# A nanobody against a Flavobacterium TonB C-terminal domain

The target is a TonB C-terminal domain-containing protein from Flavobacterium, possibly a single domain of it: MKNYLFLFLCLLTQNLFSQENVDKKALKKEYFTTAEIDVKPEFPGGGEKMYSFIAKNYKIPESKEKIIGKIYIVFIVETDGSILDVKITKDIGHGTGEEAIRVIKMFPKWKPGEKNGEKVRVQYQIPISIN

The starting binder is a 122-residue nanobody: DVQLVESGGGSVQAGGSLRLSCAASGRTDGTFWRAWFRQAPGKEREFVVAIIGYNDSTSYADSVKGRFTISVDNAKDTVYLQMNSLKPEDTAVYYCAAEGPSYGDSGLKDYWGLGTQVTVSS

Structure prediction before any mutation:
């Protein structure tokens, strides 16, 4: 009787661990694009405020060459509004991408995106223009 | 800015196939995603599929997964939607869409085509 109870408890704990891991994987979905969601994530106060924040904090790197162009940045807006996984997808060079990453990492928490009434992880892309 | 023109719509019987095309022109080099949306009579416009410009990853609505395939021809700035195993529920106006740079603005803007009709009869 004790041996069967121990084996039964071991099976239950294994099943619970398996189910919990599956649930965590199911809850840790891939992110959505802004195309496929109902409410886009938003910097506090909207896009104009976002670009004002960038303009205030972005320091154009010193360079012998004139720096002109666009930097494209991708990041994840989490369900709690935190900003993760900041990447440069197109850069000018001369340190402009590294400076963009620094500034994006300074972002306050965003309003998260929503799909079907639920907060979801969203991949967001922005350009930064240097003239 | 980006201009989008759909083509390839038409009528087919259930079980049939159609291929839609969306040609883009203008400032296409900064496009974040290209997508198809559809709107059936009396319903809100709904997402069908998107492809992300920088890594070609795709995302499909559950209702079309396994039946529809998005592809891109970068040389022609054209996105295609191959629609197989069509059902009467797929009847809608299909819109091509993209997110890309706004002329004279540092932000992104959503661009839309005028749509193409797809009709699937029983």
């Amino acid at each position: 009787m004790k041996n069967y109870l121990f084996l039964f408890l071991c099976l239950l704990t294994q099943n619970l661990f398996s189910q919990e891991n599956v649930d965590k994987k199911a809850l840790k979905k891939e992110y959505f694009t802004t195309a496929e969601i109902d409410v886009k994530p938003e910097f506090p106060g909207g896009g104009e405020k976002m670009y004002s924040f960038i303009a205030k904090n972005y320091k154009i790197p010193e360079s012998k060459e004139k720096i002109i162009g666009k930097i494209y940045i991708v990041f994840i807006v989490e369900t709690d509004g935190s900003i993760l996984d900041v990447k440069i997808t197109k850069d000018i060079g001369h340190g402009t991408g590294e400076e963009a990453i620094r500034v994006i990492k300074m972002f306050p928490k965003w309003k998260p995106g929503e799909k079907n009434g639920e907060k979801v992880r969203v991949q967001y892309q922005i350009p930064i223009s240097i003239n | 800015d980006v201009q989008l023109v759909e083509s390839g719509g038409g009528s087919v019987q259930a079980g049939g196939s159609l291929r839609l095309s969306c040609a883009a022109s203008g400032r296409t080099d900064g496009t974040f995603w290209r997508a198809w949306f559809r709107q059936a009579p009396g319903k809100e416009r709904e997402f069908v599929v998107a492809i992300i410009g920088y890594n070609d990853s795709t995302s499909y609505a559950d209702s079309v997964k396994g039946r529809f395939t998005i592809s891109v021809d970068n040389a022609k700035d054209t996105v295609y939607l191959q629609m197989n195993s069509l059902k009467p529920e797929d009847t809608a106006v299909y819109y091509c869409a993209a997110e890309g740079p706004s002329y004279g603005d540092s932000g992104l803007k959503d661009y839309w085509g005028l749509g193409t009709q797809v009709t699937v009869s029983s």

Numbering runs sequentially along each chain and follows no antibody scheme. Every structure and binding effect here is a model's prediction, and none is an experimental finding.

At one side of the site lies the target's largely helical T33–E36 stretch. Binder W33, in CDR1, hydrogen-bonds to target T34 and joins framework residues F37 and F47 around target A35. From CDR2, I52 rests on target T33 and S59 hydrogen-bonds to target E36.

The target's strands meet binder F32, which lies along target Q123–Q125, and binder Y54, which covers target V74 and T89. In CDR3, L108 sits against target Q125 and P127, E99 and D110 form salt bridges with target K40, and S106 reaches Y51 on a target helix. Each candidate is made from the incumbent, the best design so far, and judged against it.

## The T33–E36 stretch, K40 and the strands

G30S/W33F is a predicted impairment of binding, and a large one. In the incumbent, binder G30 only grazes target Y72 and Q125, while W33 bonds to target T34 and covers target A35. The candidate cannot be placed reliably on the target, so there are no new contacts to read. Phenylalanine lacks the indole NH that can donate a hydrogen bond, which makes it a suspect, but the serine may contribute.

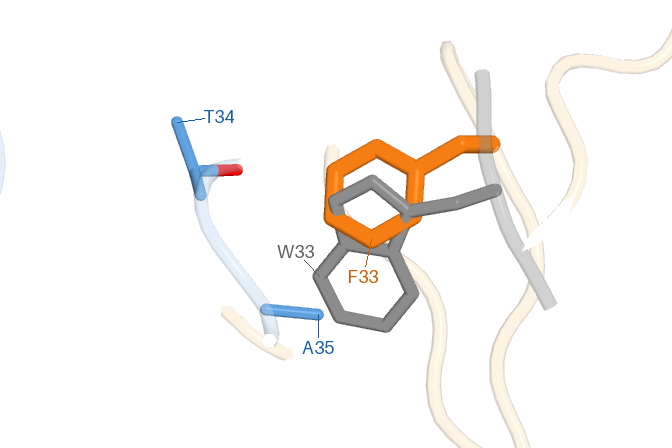
W33F beside target T34 and A35, with the old side chain gray, the new one orange and target residues blue. Here and below, any dashes link polar atoms that lie close in one sampled model; the discussion ignores those that don't recur across predictions.

W33S/S59K is expected, relative to the incumbent, to be severely detrimental to binding. Serine strips away the ring that meets target T34 and A35, and lysine replaces the hydroxyl bonded to target E36. A lysine near a glutamate looks attractive on paper, but no trustworthy complex emerges to show a salt bridge, and the two effects cannot be separated.

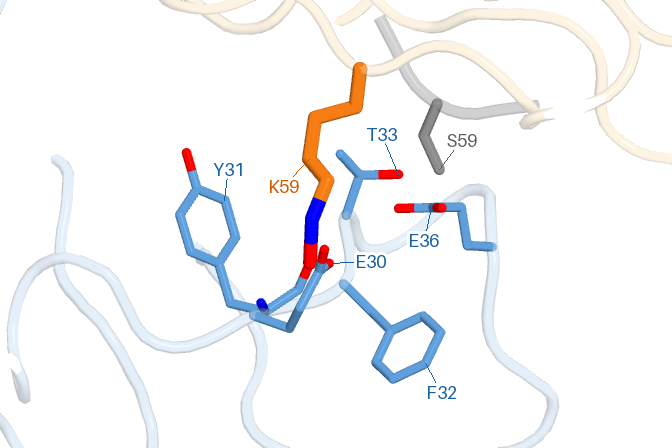
S59K with target E30, Y31, F32, T33 and E36.

The binder is next altered by E99L/L108G, and its predicted grip loosens greatly. Leucine cannot reproduce E99's salt bridge with target K40, and glycine has no side chain to lay on target Q125 and P127. Glycine may also make CDR3 floppier. With the binding mode unresolved, either mutation could be responsible.

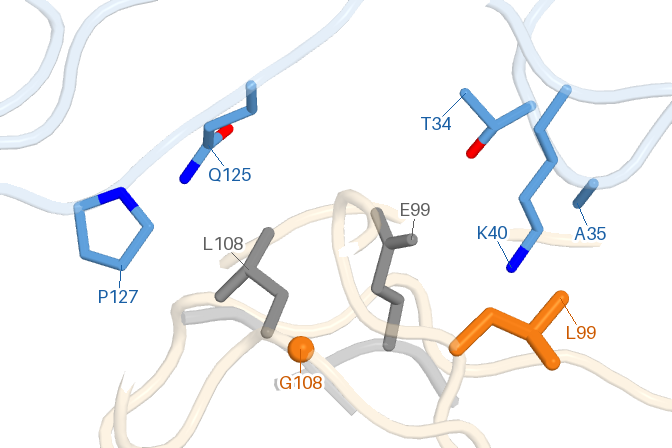
E99L/L108G with target T34, A35, K40, Q125 and P127.

F32Y/Y54R classifies as strongly affinity-reducing in the model. Both original rings lie on the target's strands, F32 along target Q123–Q125 and Y54 over target V74 and T89 with a hydrogen bond to Q123. An added hydroxyl and a flexible charged chain may be costly to bury there, although the candidate gives no dependable geometry to check.

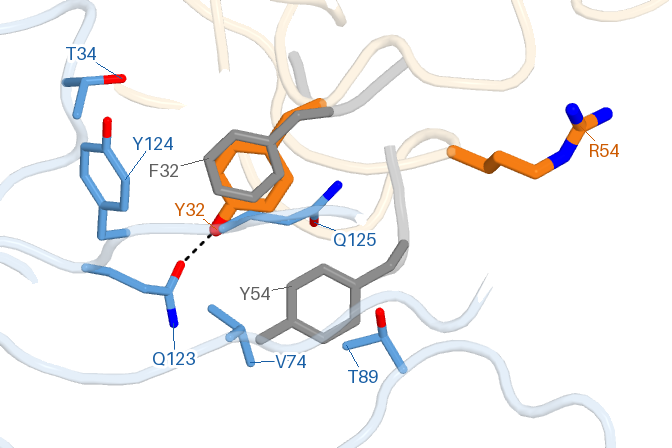
F32Y/Y54R with target V74, T89 and Q123–Q125.

Carrying W33Y alone, the nanobody is predicted to be a far weaker binder than the incumbent. This isolates binder position 33: even an aromatic replacement able to donate a hydrogen bond leaves the complex ill defined. I infer that the indole's size and donor position are what let it engage target T34 and A35 together.

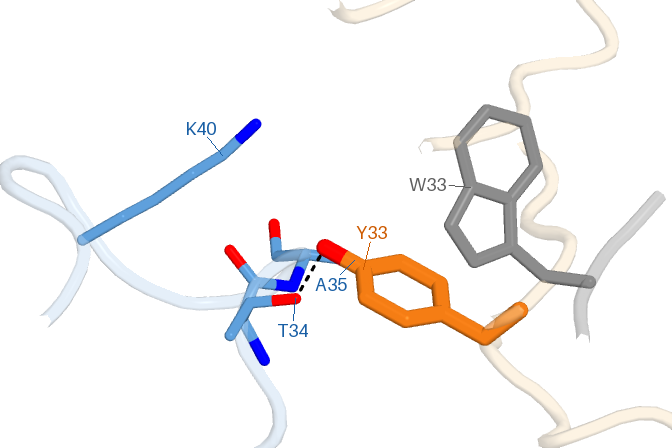
W33Y with target T34, A35 and K40.

L108S amounts to a major predicted impairment. The leucine leans on target Q125 and P127, whereas the serine variant finds no convincing placement. Serine may simply be too short to reach that strand, a reading that also fits the earlier candidate with glycine here.

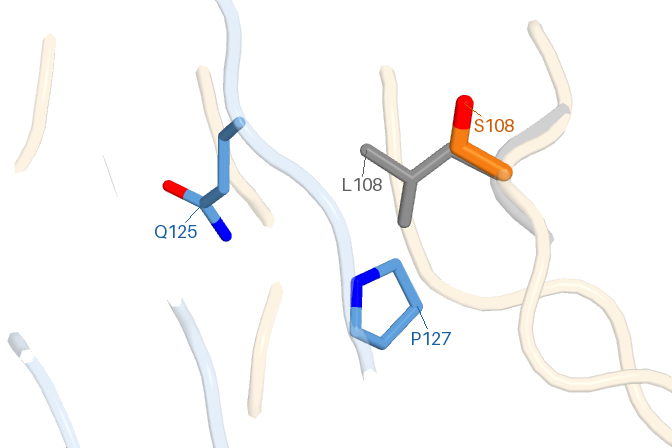
L108S, laid onto the earlier design's pose, with target Q125 and P127.

A35P/Y54F is expected to be very detrimental to binding. The binder's A35 only brushes the target's A35, but proline there removes a backbone NH and could distort the fold near binder W33. Phenylalanine retains the ring that covers target V74 and T89 while losing the hydroxyl that presumably bonds to target Q123. The modelled arrangement is too uncertain to choose between these explanations.

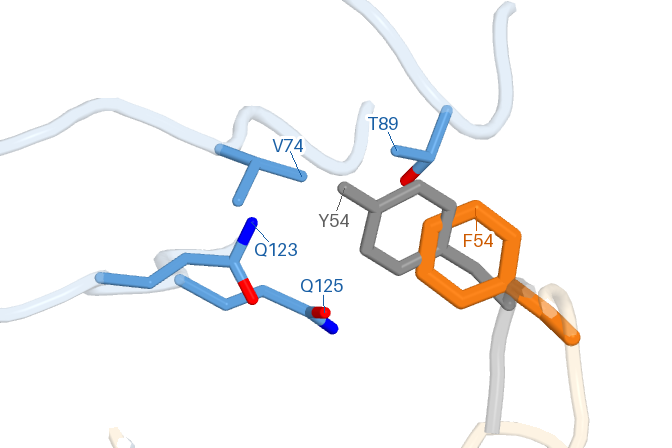
Y54F, superposed on the earlier design's pose, with target V74, T89, Q123 and Q125.

With A50P/E99M, the binder's computed grip is much loosened. Binder A50 makes only glancing contact with target T33 and A35, so any harm from proline may come through the backbone. Methionine has roughly glutamate's length but no charge to offer target K40. The candidate has no reliable orientation, and the starting design remains the incumbent.

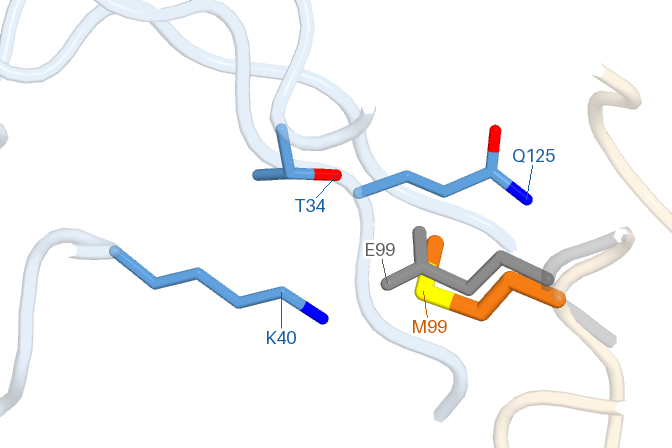
E99M, laid onto the earlier design's pose, with target T34, K40 and Q125.

## Target Y51, the strand around Q125, and E36

S106T classifies as affinity-enhancing in the prediction and becomes the incumbent. Binder S106 lies against target Y51 and hydrogen-bonds to it through its own backbone. Threonine keeps the packing without that bond. Its extra methyl may fit the ring better, or its branching may steady CDR3, but the contacts alone do not explain the gain.

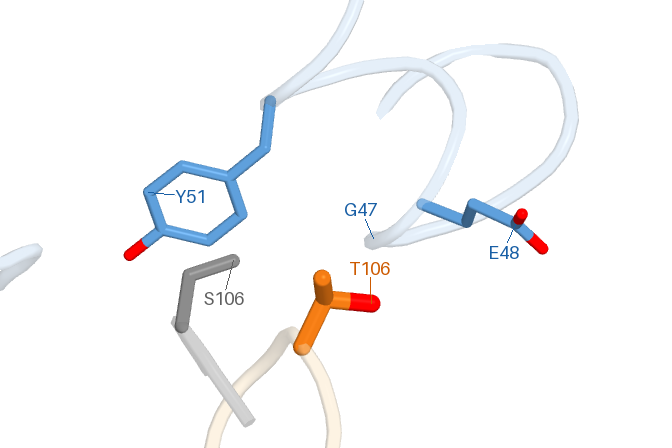
S106T, with the old binder laid onto the new pose, beside target G47, E48 and Y51.

Carrying G30N/F32L, the nanobody is predicted to be a weaker binder than this incumbent. The backbone of binder G30 now hydrogen-bonds to target Y72, whereas asparagine merely skims target K70 and Y72. At binder position 32, leucine keeps target Q125 but exchanges Y124 for Y72. Elsewhere, binder Y54 gains target Q125 and binder F37 leaves target A35, suggesting that the pair shifts how the whole nanobody sits.

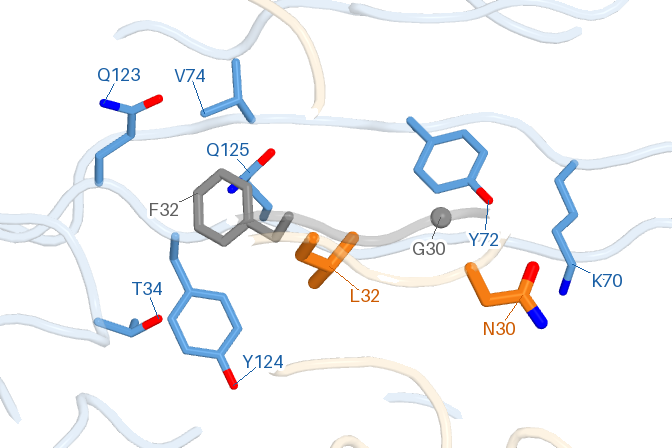
G30N/F32L with target K70, Y72, V74 and Q123–Q125.

I52L/L108N is a predicted improvement, and both mutations are carried forward. Binder L52 rests on target T33 just as isoleucine does. Binder L108, which touches target Y124 in the S106T design, gives way to an asparagine that hydrogen-bonds to the backbone of target Q125, and binder P101 gains contact with target Y72. Asparagine has about leucine's reach, so position 108 may need length more than hydrophobicity, consistent with the serine and glycine results. Neither mutation is tested alone, however, so the credit belongs to the pair.

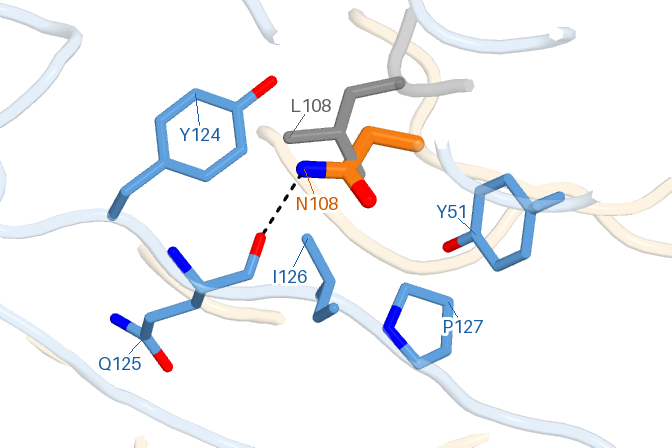
L108N with target Y51 and Y124–P127.

S59V/S102P is expected to be detrimental to binding relative to the new incumbent. Valine still touches target E36 but cannot hydrogen-bond to it as serine does, leaving a nonpolar group beside an acid. Binder S102 has only marginal contact with target K70, and proline makes no persistent contact at all. The lost bond is a plausible cause, as is a constrained CDR3 backbone.

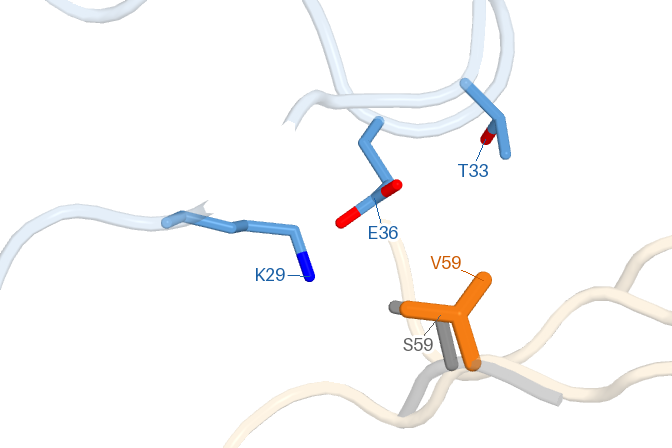
S59V with target K29, T33 and E36.

When the binder is altered by Y54D/S59F, its predicted hold weakens drastically. Aspartate removes the ring lying on target T89 and Q125 and is probably too short to bond to target Q123. Phenylalanine puts bulk where a small hydroxyl serves target E36. No credible complex results, so I cannot divide the damage between these CDR2 positions.

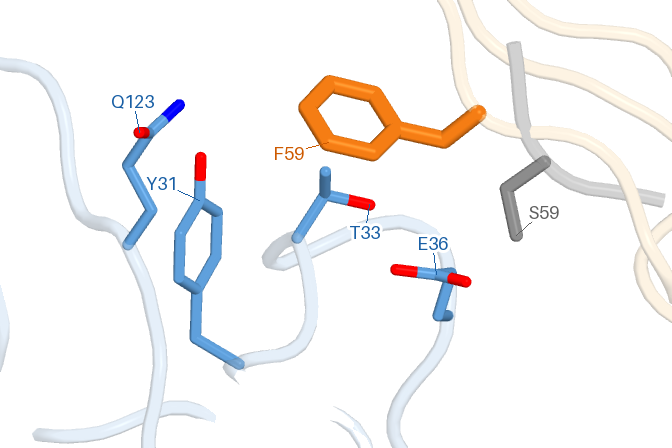
S59F with target Y31, T33, E36 and Q123.

## The helix at G47–Y51 and the CDR1 contacts

G107R classifies as affinity-reducing in the model. The glycine lightly touches target Y51 and P127. Arginine makes only fleeting contact with target E48 and Y51, without forming a salt bridge to the glutamate. Binder T106 gains a backbone hydrogen bond to target Y51, apparently too little to pay for accommodating a long side chain with no firm partner.

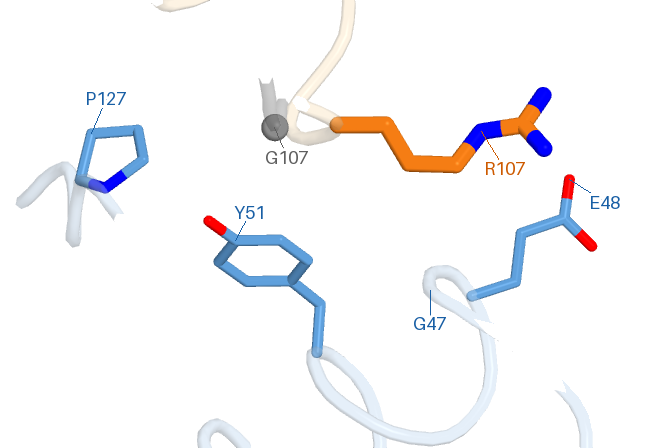
G107R with target G47, E48, Y51 and P127.

Carrying Y103D/G107D, the nanobody is predicted to be a stronger binder, and it takes over as incumbent. Neither residue at binder position 103 holds a lasting target contact. Binder D107, unlike the glycine, hydrogen-bonds to the backbone of target G47. That residue begins a helix, where free backbone NH groups often welcome a short carboxylate, and this may outweigh the nearby like charge of target E42.

Binder D105 also settles against target Y51, while binder F32 loses target P127 and binder P101 loses target Y72. D107 offers the more visible explanation, but D103 could act through loop shape, and the pair is never separated.

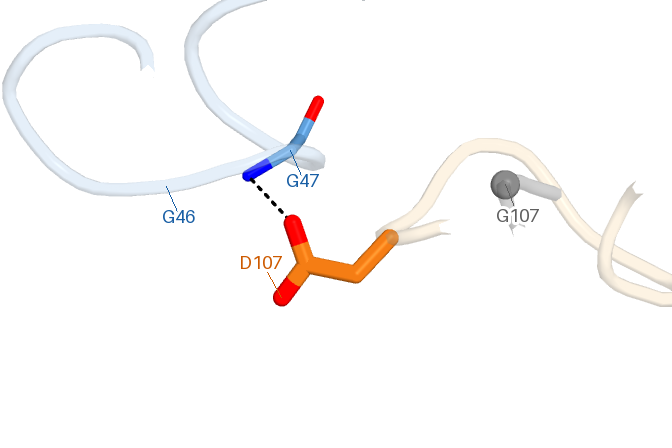
G107D, with the old binder laid onto the new pose, beside target G46 and G47.

G30L/T106V is a computed impairment. Leucine turns glycine's slight contact with target Y72 into real packing, and binder F32 regains target P127. Binder T106 by now only skirts target G47, E48 and Y51, and valine does much the same at E48 and Y51. These contacts do not account for the decline, which might reflect the loss of glycine's flexibility or threonine's hydroxyl.

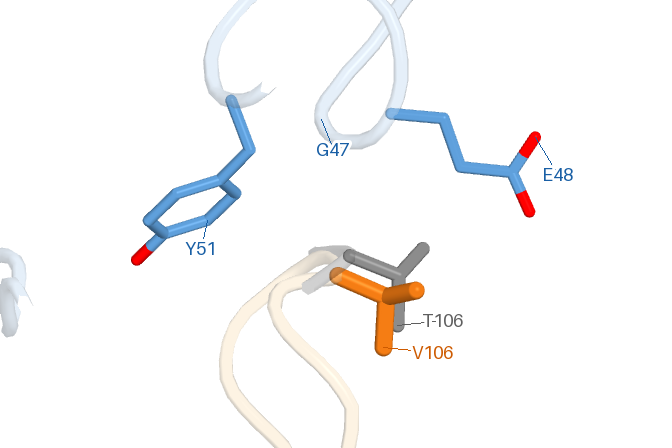
T106V with target G47, E48 and Y51.

W33Y/D105S is expected to be highly detrimental to binding. This time the tyrosine can be seen in a defined complex: it stays on target A35 but loses tryptophan's hydrogen bond and packing with target T34. Binder S105 lets go of target Y51, although binder T106 moves against that ring. Given the earlier result for W33Y alone, losing target T34 is probably much of the story.

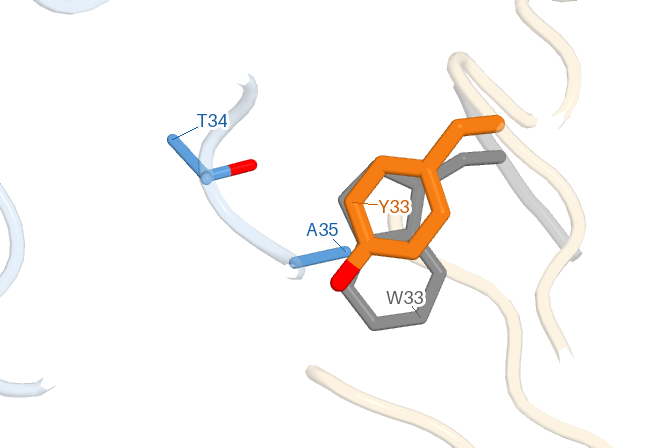
W33Y with target T34 and A35.

The binder is altered by F32L/D105I, and its modelled grip is greatly loosened. Binder F32 spans target Y72, Q125 and I126, whereas leucine keeps only Q125. Isoleucine hovers at the edge of target G47, E48 and Y51 without matching aspartate's contact with the ring, though binder S102 gains a hydrogen bond to target Y51. Both mutated positions lose packing, so both may contribute.

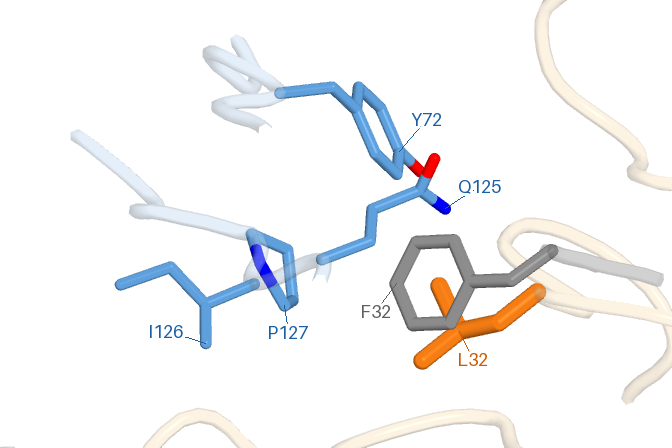
F32L with target Y72, Q125, I126 and P127.

## The whole interface

The best design overall carries I52L/Y103D/S106T/G107D/L108N and is predicted to bind far better than the start, with a confidently modelled interface.

Its sequence is: DVQLVESGGGSVQAGGSLRLSCAASGRTDGTFWRAWFRQAPGKEREFVVAILGYNDSTSYADSVKGRFTISVDNAKDTVYLQMNSLKPEDTAVYYCAAEGPSDGDTDNKDYWGLGTQVTVSS

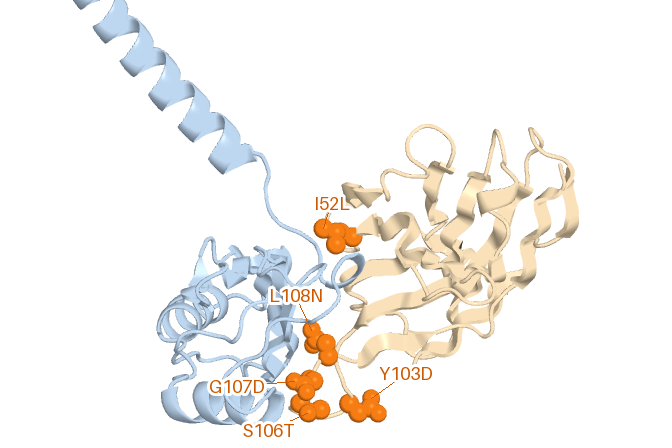
The final complex, with the target pale blue, the binder pale orange and side chains that differ from the start as orange spheres.

Around the target's T33–E36 stretch, the predictions most clearly favor tryptophan at binder position 33, engaging target T34 and A35. Binder F37 and F47 complete that patch but are untested. Leucine or isoleucine at binder position 52 covers target T33, and the small hydroxyl of S59 suits target E36. Binder E99 and D110 pair with target K40, and E99 also bonds to target T34 in the final model. The preferences at positions 59 and 99 rest on paired mutations, and D110 is never varied.

On the target's strands, the predictions favor keeping binder F32 and Y54, again on paired evidence, and giving position 108 enough reach, as with asparagine bonding to the backbone of target Q125. At the target's G47–Y51 helix they favor short polar side chains: binder D105, T106 and D107, the last in company with D103.

They disfavor replacing binder W33, shortening position 108 or putting arginine at 107. Candidates that introduce proline, replace binder G30 or remove the charge of E99 also fare worse, though always alongside another mutation. Charge alone is a poor guide at the helix, where the models appear to prefer a well-placed hydrogen bond to the target's backbone over a positive side chain that is merely near an acid.